# Side-chain changes in a minibinder against HcpC

The target was beta-lactamase HcpC from an unclassified Pseudoalteromonas.

Target sequence: MLEQNPELTPETQALIEKAQRGDADAQCNLGLMYINGQGVAQSDEKAVEYYHLAAEQGNALGQCNLGVMYKRGKGVAQSDEKAVKYYQLAAGQGNALGQCNLGVMYERGKGVAQSDESG

Starting binder sequence: MEVLTKSERRAAAFKAFYSFLRNMPKEGFLHIDEEDFEEHADSMQSIADSTYEEMKKKLSEEEAERALSSFESLFYEKLDEYYKVKEAA

Predicted starting complex, target first:
Amino acid sequence: MLEQNPELTPETQALIEKAQRGDADAQCNLGLMYINGQGVAQSDEKAVEYYHLAAEQGNALGQCNLGVMYKRGKGVAQSDEKAVKYYQLAAGQGNALGQCNLGVMYERGKGVAQSDESG
Amino acid sequence: MEVLTKSERRAAAFKAFYSFLRNMPKEGFLHIDEEDFEEHADSMQSIADSTYEEMKKKLSEEEAERALSSFESLFYEKLDEYYKVKEAA
């Protein structure tokens, strides 16, 4: 039985292997570690890679986090439309942060067309 | 391209924010990055300020008042929680 260990390398490597085998929760957790540079060298691009894998499997946290990466243009070209797409998927699964982020996008008219926007 | 009217966007925003406020645990706004907090709070306040009149067009006055009152109660509760933590830090 593997123990959750605050020391990094063996547990980080196990998480990486789990993520590479398609475990969506591991993929999302690993993405967060890449954002923070925790146990791995910081990389927005790697974080996006793992969030995308989790999101494709329907992981709501992965979808929400991928939406944030698109909103901010971190590790991917910035896109409000793609951010809304992923927030909608997360919010539809009841993810609270996805619901909040989606609300802002609708209220501000980001990633959706609005009649009064001056461009 | 699909274009939403302002009324449709605001109704969607209300629904999304209300779902958030009901589903978010007591840590609420603390899960939102500090640099994004003001935008989120301002957006919810904007919805609270203007949605009552839109809701009255589609709901009874009593239903509209209940929904907005619940939204505002949750919103201000979560906002107060956020500021208490930030002031303690």

All structures, and all gains, losses and neutral effects reported here, were computed rather than measured.

## K6R+A16T+I32V+E39V

Under K6R+A16T+I32V+E39V, the interface was predicted to become much weaker than in the starting design. Binder E39, on helix 3, had formed a salt bridge with target K71 and rested against target V104 and R108, whereas the other three positions had made little or no contact. Valine cannot form that bridge, which may have contributed, but the candidate had no reliable bound structure and no change was isolated.

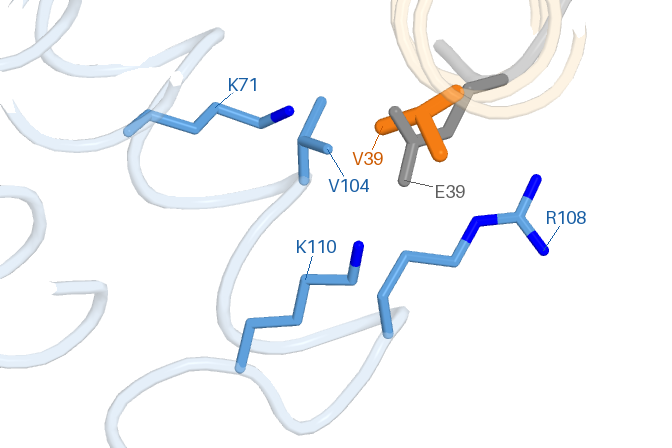
E39V beside target K71, V104, R108 and K110, with the old side chain gray, the new one orange and target residues blue. Throughout, dashed lines are the polar contacts of just the one model drawn; the text follows the consensus of the predictions, so the two can differ.

## S46R

The predicted effect of S46R on binding was strongly unfavorable. On binder helix 3, a hydrogen bond to target E107 became a salt bridge, but binder M24 lost its packing against target A96 and L97. The new charge pair may not have compensated for that lost nonpolar contact.

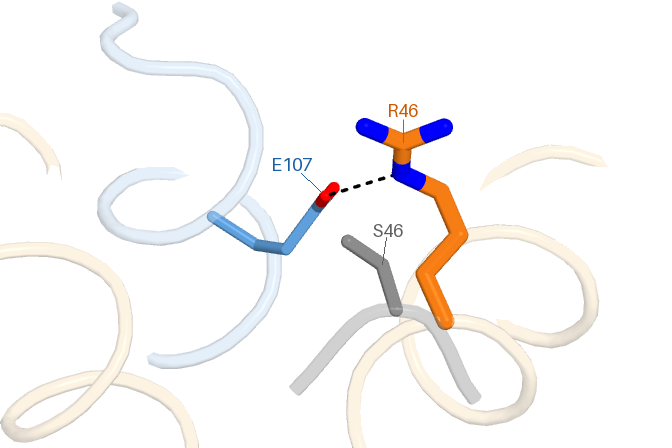
S46R beside target E107.

## A13H+F17Q+H40Y

A13H+F17Q+H40Y gave a large loss in predicted affinity, and its placement on the target was uncertain. Binder A13 had fitted against target G103, Y106 and E107. Binder F17 and H40 had both covered target C100 and V104, with the histidine also hydrogen bonding to target N101. Crowding at position 13 or loss of the aromatic ring at position 17 could have disrupted this patch.

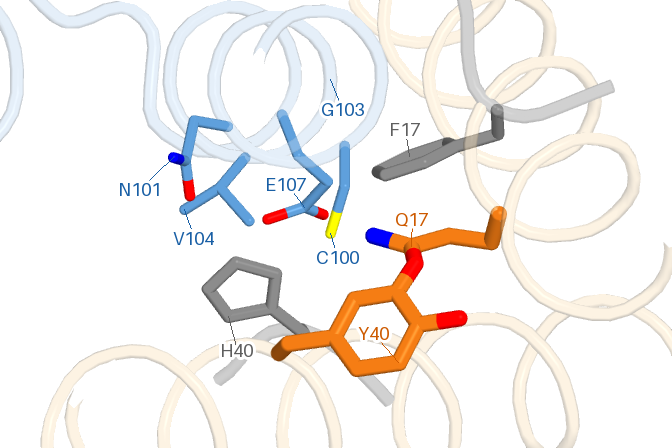
H40Y and F17Q with target C100, N101, G103, V104 and E107.

## G28V

For the G28V variant, modelled binding deteriorated sharply, and no dependable complex emerged. G28, in binder helix 2, had made no consistent target contact, so contacts did not explain the result. A branched side chain may have disturbed the binder's own fold.

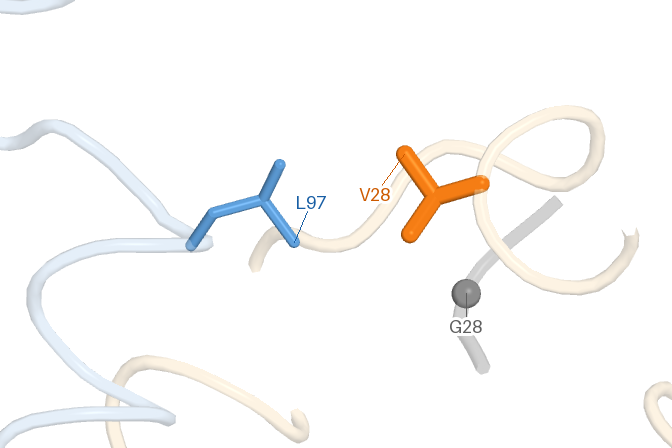
G28V overlaid on the earlier design's pose, near target L97.

## A13I+H31N+D33E

Under A13I+H31N+D33E, the interface was expected to weaken greatly. Besides enlarging binder A13, the changes altered binder H31, which had lain against target L97, and binder D33, which had formed a salt bridge with target R72. The binding mode was unresolved, and the three effects could not be separated.

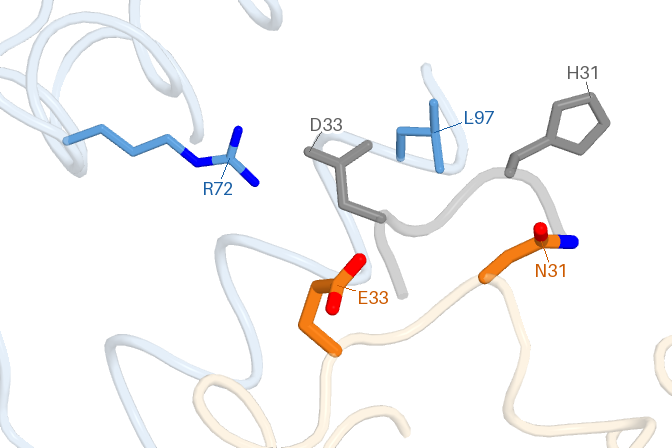
H31N and D33E overlaid on the earlier design's pose, with target R72 and L97.

## R9K

R9K was computed to be highly unfavorable for binding and left no trustworthy bound arrangement. R9, on binder helix 1, had hydrogen bonded to the backbone of target Y106 and E107 and to target Q114, while lying against target G109 and V112. Lysine preserved the charge, suggesting that the site depended on arginine's broad, hydrogen-bonding guanidinium group.

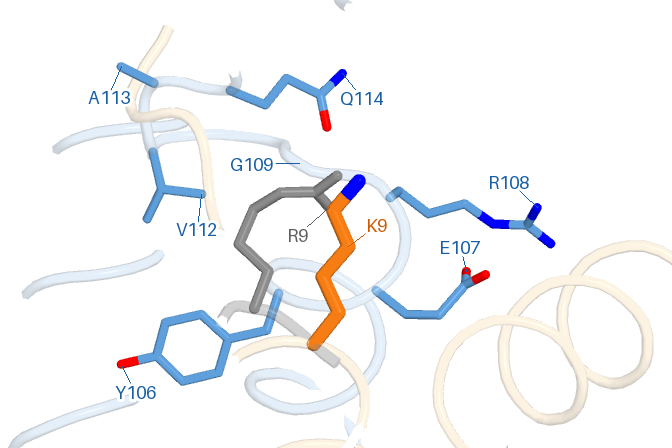
R9K overlaid on the earlier design's pose, with target Y106, E107, G109, V112 and Q114.

## N23Q

N23Q produced a steep drop in predicted affinity, and the binder could not be placed reliably. N23, on binder helix 1, had hydrogen bonded to target Q99. Glutamine carries the same amide one carbon farther out, so reach probably mattered.

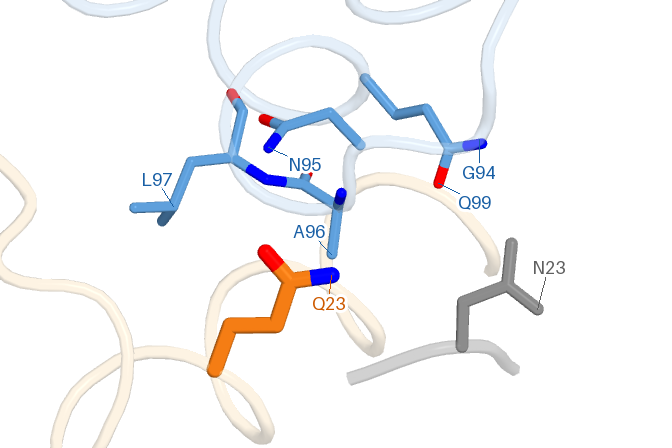
N23Q overlaid on the earlier design's pose, near target G94, A96 and Q99.

## E38K

For the E38K variant, predicted binding improved, and it replaced the starting design as the current lead. Neither residue at this position on binder helix 3 touched the target consistently, so direct contacts did not account for the gain.

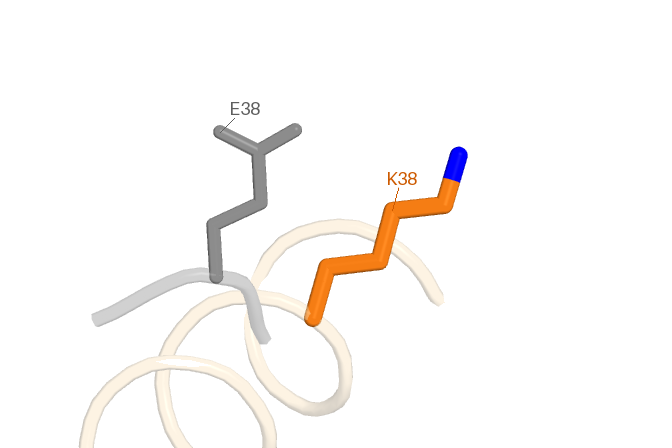
E38K, with no target residue close enough to be drawn.

## E2I

Under E2I, the modelled interface became weaker than that of the current lead. E2, in the binder's N-terminal loop, had only grazed target A113. Isoleucine packed against target V112 and formed a backbone hydrogen bond with target A113, while binder V3 lost contact with target Q114. This exchange did not clearly explain the decline.

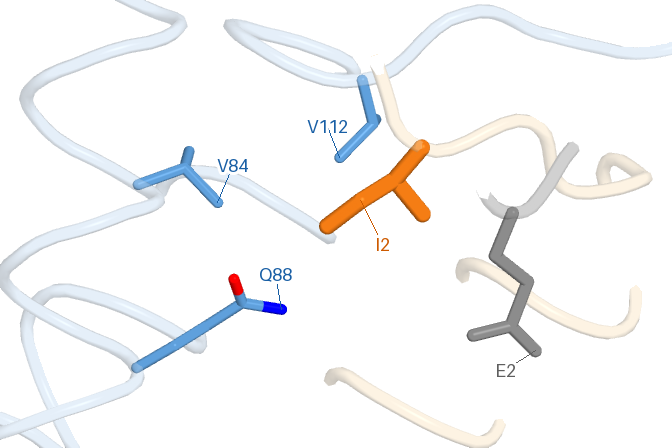
E2I with target V84, Q88 and V112.

## E39R

The predicted effect of E39R was strongly unfavorable for binding, with no well-defined complex. In the current lead, binder E39 formed salt bridges with target K71 and R108. Reversing its charge probably replaced attraction with repulsion.

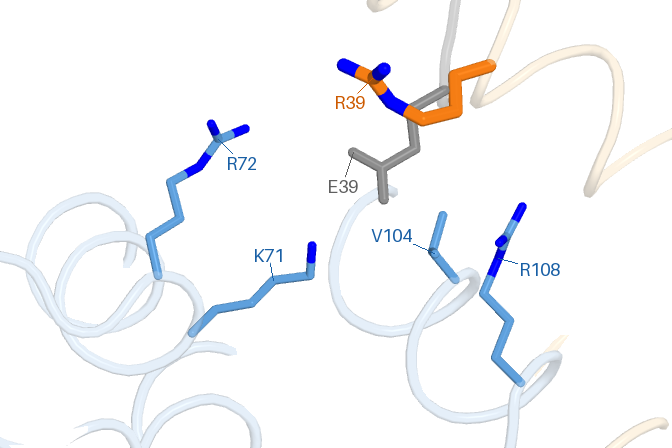
E39R with target K71, R72, V104 and R108.

## A12Y

A12Y brought a large loss in predicted affinity. A12, on binder helix 1, had touched target Y106, and tyrosine also reached target L102 and G103. Binder A16 and H31 gained packing too. However, binder L4 lost its backbone hydrogen bond with target S115, and binder R9 lost its bond to the target E107 backbone and its contact with target G109. The bulky ring may have shifted the binder away from these anchors.

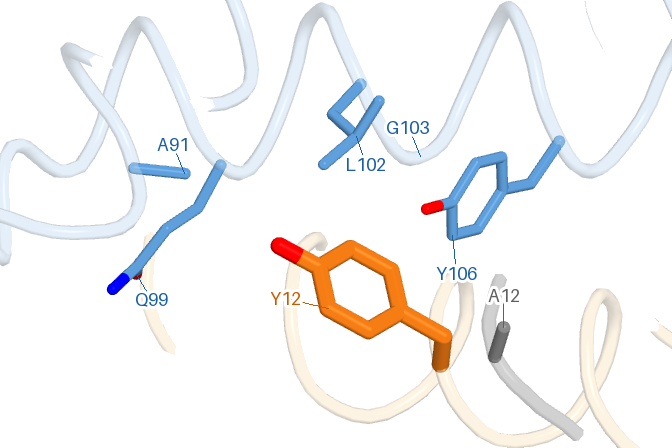
A12Y with target Q99, L102, G103 and Y106.

## A13I

For the A13I variant, computed binding deteriorated severely, and no credible pose remained. This isolated one change from an earlier combination. Binder A13 sat against target G103, Y106 and E107, where there was probably room for a methyl group but little more.

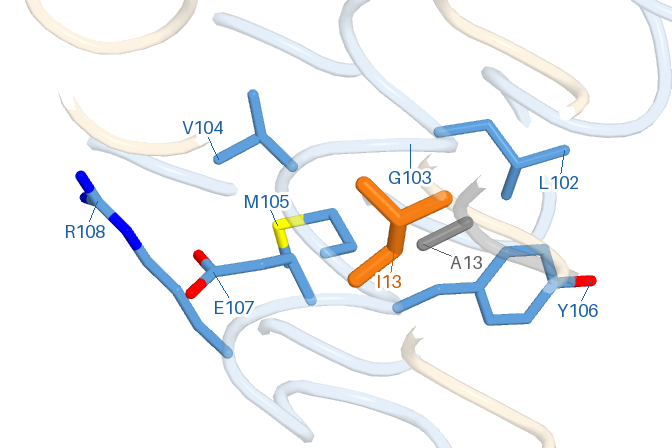
A13I overlaid on the earlier design's pose, facing target G103, Y106 and E107.

## E2I+K26P+S46R

Under E2I+K26P+S46R, the interface was predicted to become stronger, and all three changes joined E38K in the current lead. Binder I2 again packed against target V112 and bonded to the target A113 backbone. Binder R46 replaced a hydrogen bond to target E107 with a salt bridge, although it lay near the like-charged target R108. Position 26, in binder helix 2, made no stable contact before or after.

Elsewhere, binder M1 gained packing against target E81 and V112, binder V3 and R9 lost packing against target Q114, and binder E39 lost its bridge to target K71. E2I and S46R had each been unfavorable alone, the latter in the starting design. Proline may have adjusted the binder's shape to suit them, but K26P was never tested separately.

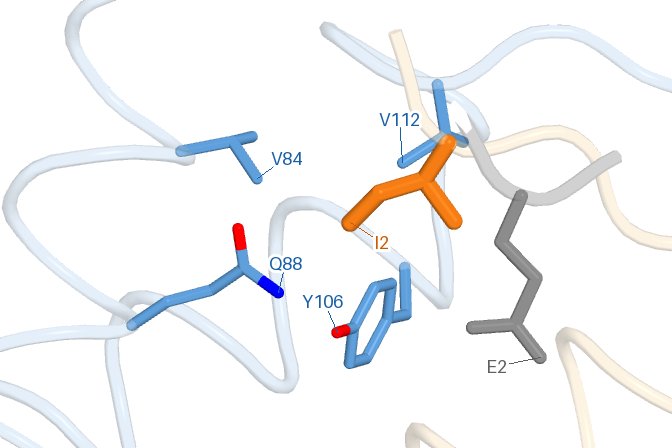
E2I with target V84, Q88, Y106 and V112.

## I2V+L4W+A16G

I2V+L4W+A16G was predicted to be very unfavorable for binding. Binder V2 lost isoleucine's contact with target V112 and its backbone bond to target A113. Binder W4 kept the backbone bonds to target A113 and S115 but no longer packed against target Y106. Binder position 16 remained in marginal contact, while binder M1 and T5 lost packing. Gains at binder V3, R9 and S19 apparently did not offset a looser N-terminal segment, and glycine may also have destabilized helix 1.

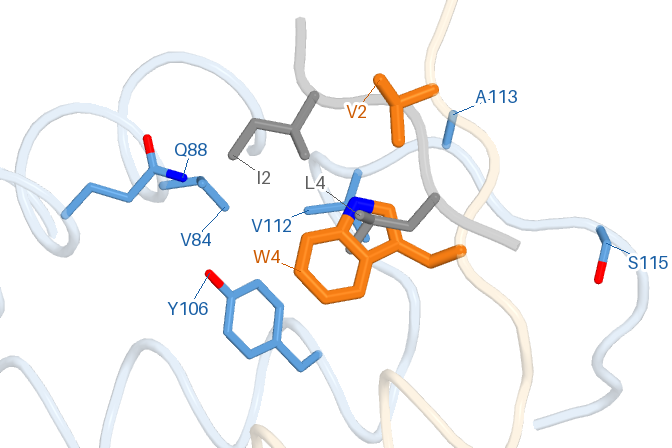
L4W and I2V with target Y106, V112, A113 and S115.

## I2M+S19G+E39Q+S73R

I2M+S19G+E39Q+S73R yielded a gain in predicted affinity and became the current lead. Binder M2 kept isoleucine's contacts and also reached target Y106, plausibly through its longer, flexible side chain. Binder G19 largely withdrew from target Q99, binder Q39 gave up the salt bridge to target R108, and position 73 on binder helix 4 stayed out of steady contact. Meanwhile, binder A16 packed against target L102, and binder N23 gained contact with target A96 and a hydrogen bond to the target G94 backbone. Helix 1 may have settled closer, although no single change could be credited.

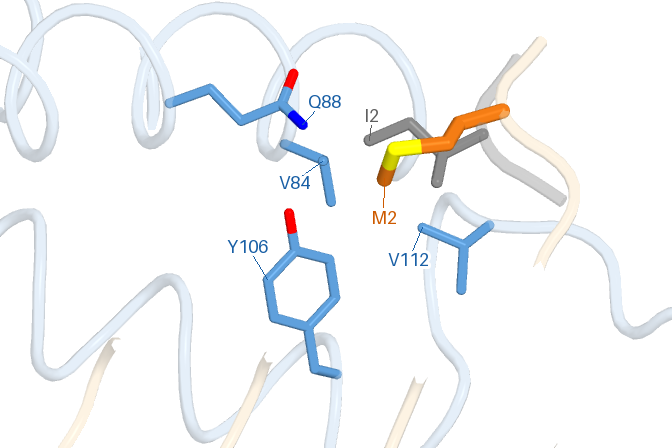
I2M with target V84, Q88, Y106 and V112.

## M2I+H40Y+Y52F

For the M2I+H40Y+Y52F variant, predicted binding persisted essentially unchanged, and the current lead was retained. Binder I2 lost methionine's contact with target Y106. Binder Y40 kept histidine's packing against target C100 and V104 and added a hydrogen bond to target N101, while binder position 52 made no lasting contact either way. The effects may have cancelled or each been small.

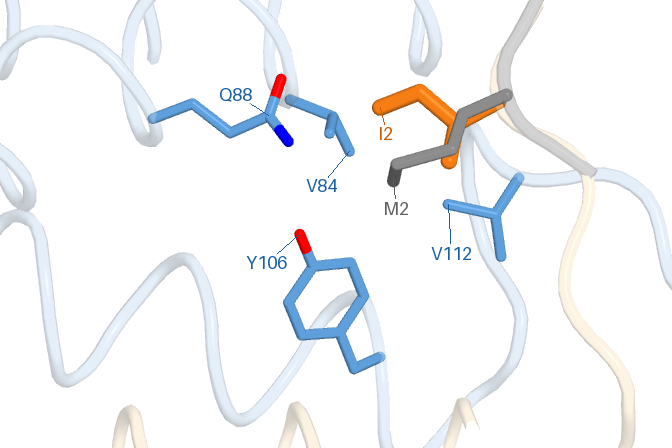
M2I with target V84, Q88, Y106 and V112.

## Final design and target preferences

The best design carried E2M+S19G+K26P+E38K+E39Q+S46R+S73R. Its predicted binding was far better than that of the starting design, and its interface was modelled with confidence.

Final binder sequence: MMVLTKSERRAAAFKAFYGFLRNMPPEGFLHIDEEDFKQHADSMQRIADSTYEEMKKKLSEEEAERALSSFERLFYEKLDEYYKVKEAA

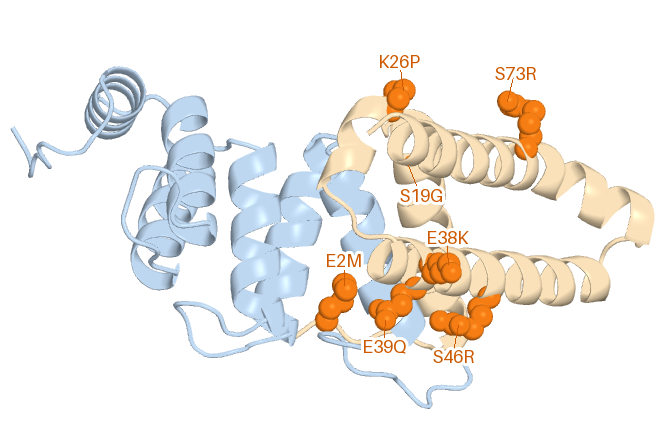
The final complex, with the target pale blue, the binder pale orange and side chains that differ from the start as orange spheres.

The predictions favored a binder whose helix 1 lay closely along target residues 96 to 107. This meant small side chains at binder positions 12 and 13, arginine at 9 to bond with the target backbone, and asparagine at 23 beside target Q99. Binder F17, F20 and M24 covered the nonpolar surface around target A96, C100 and V104, although none was varied alone.

At the binder's N-terminus, the models favored backbone pairing with target A113 and S115, supported by methionine or isoleucine at position 2 against target V112 and leucine at 4 against target Y106. On binder helix 3, S43, R46 and I47 surrounded target E107, while glutamine at 39 and tyrosine at 40 were tolerated within combinations.

The predictions argued against bulk at binder positions 12 and 13, positive charge at 39, valine at 28, and even the conservative changes R9K and N23Q. Added contacts did not reliably raise predicted affinity when existing ones were lost elsewhere.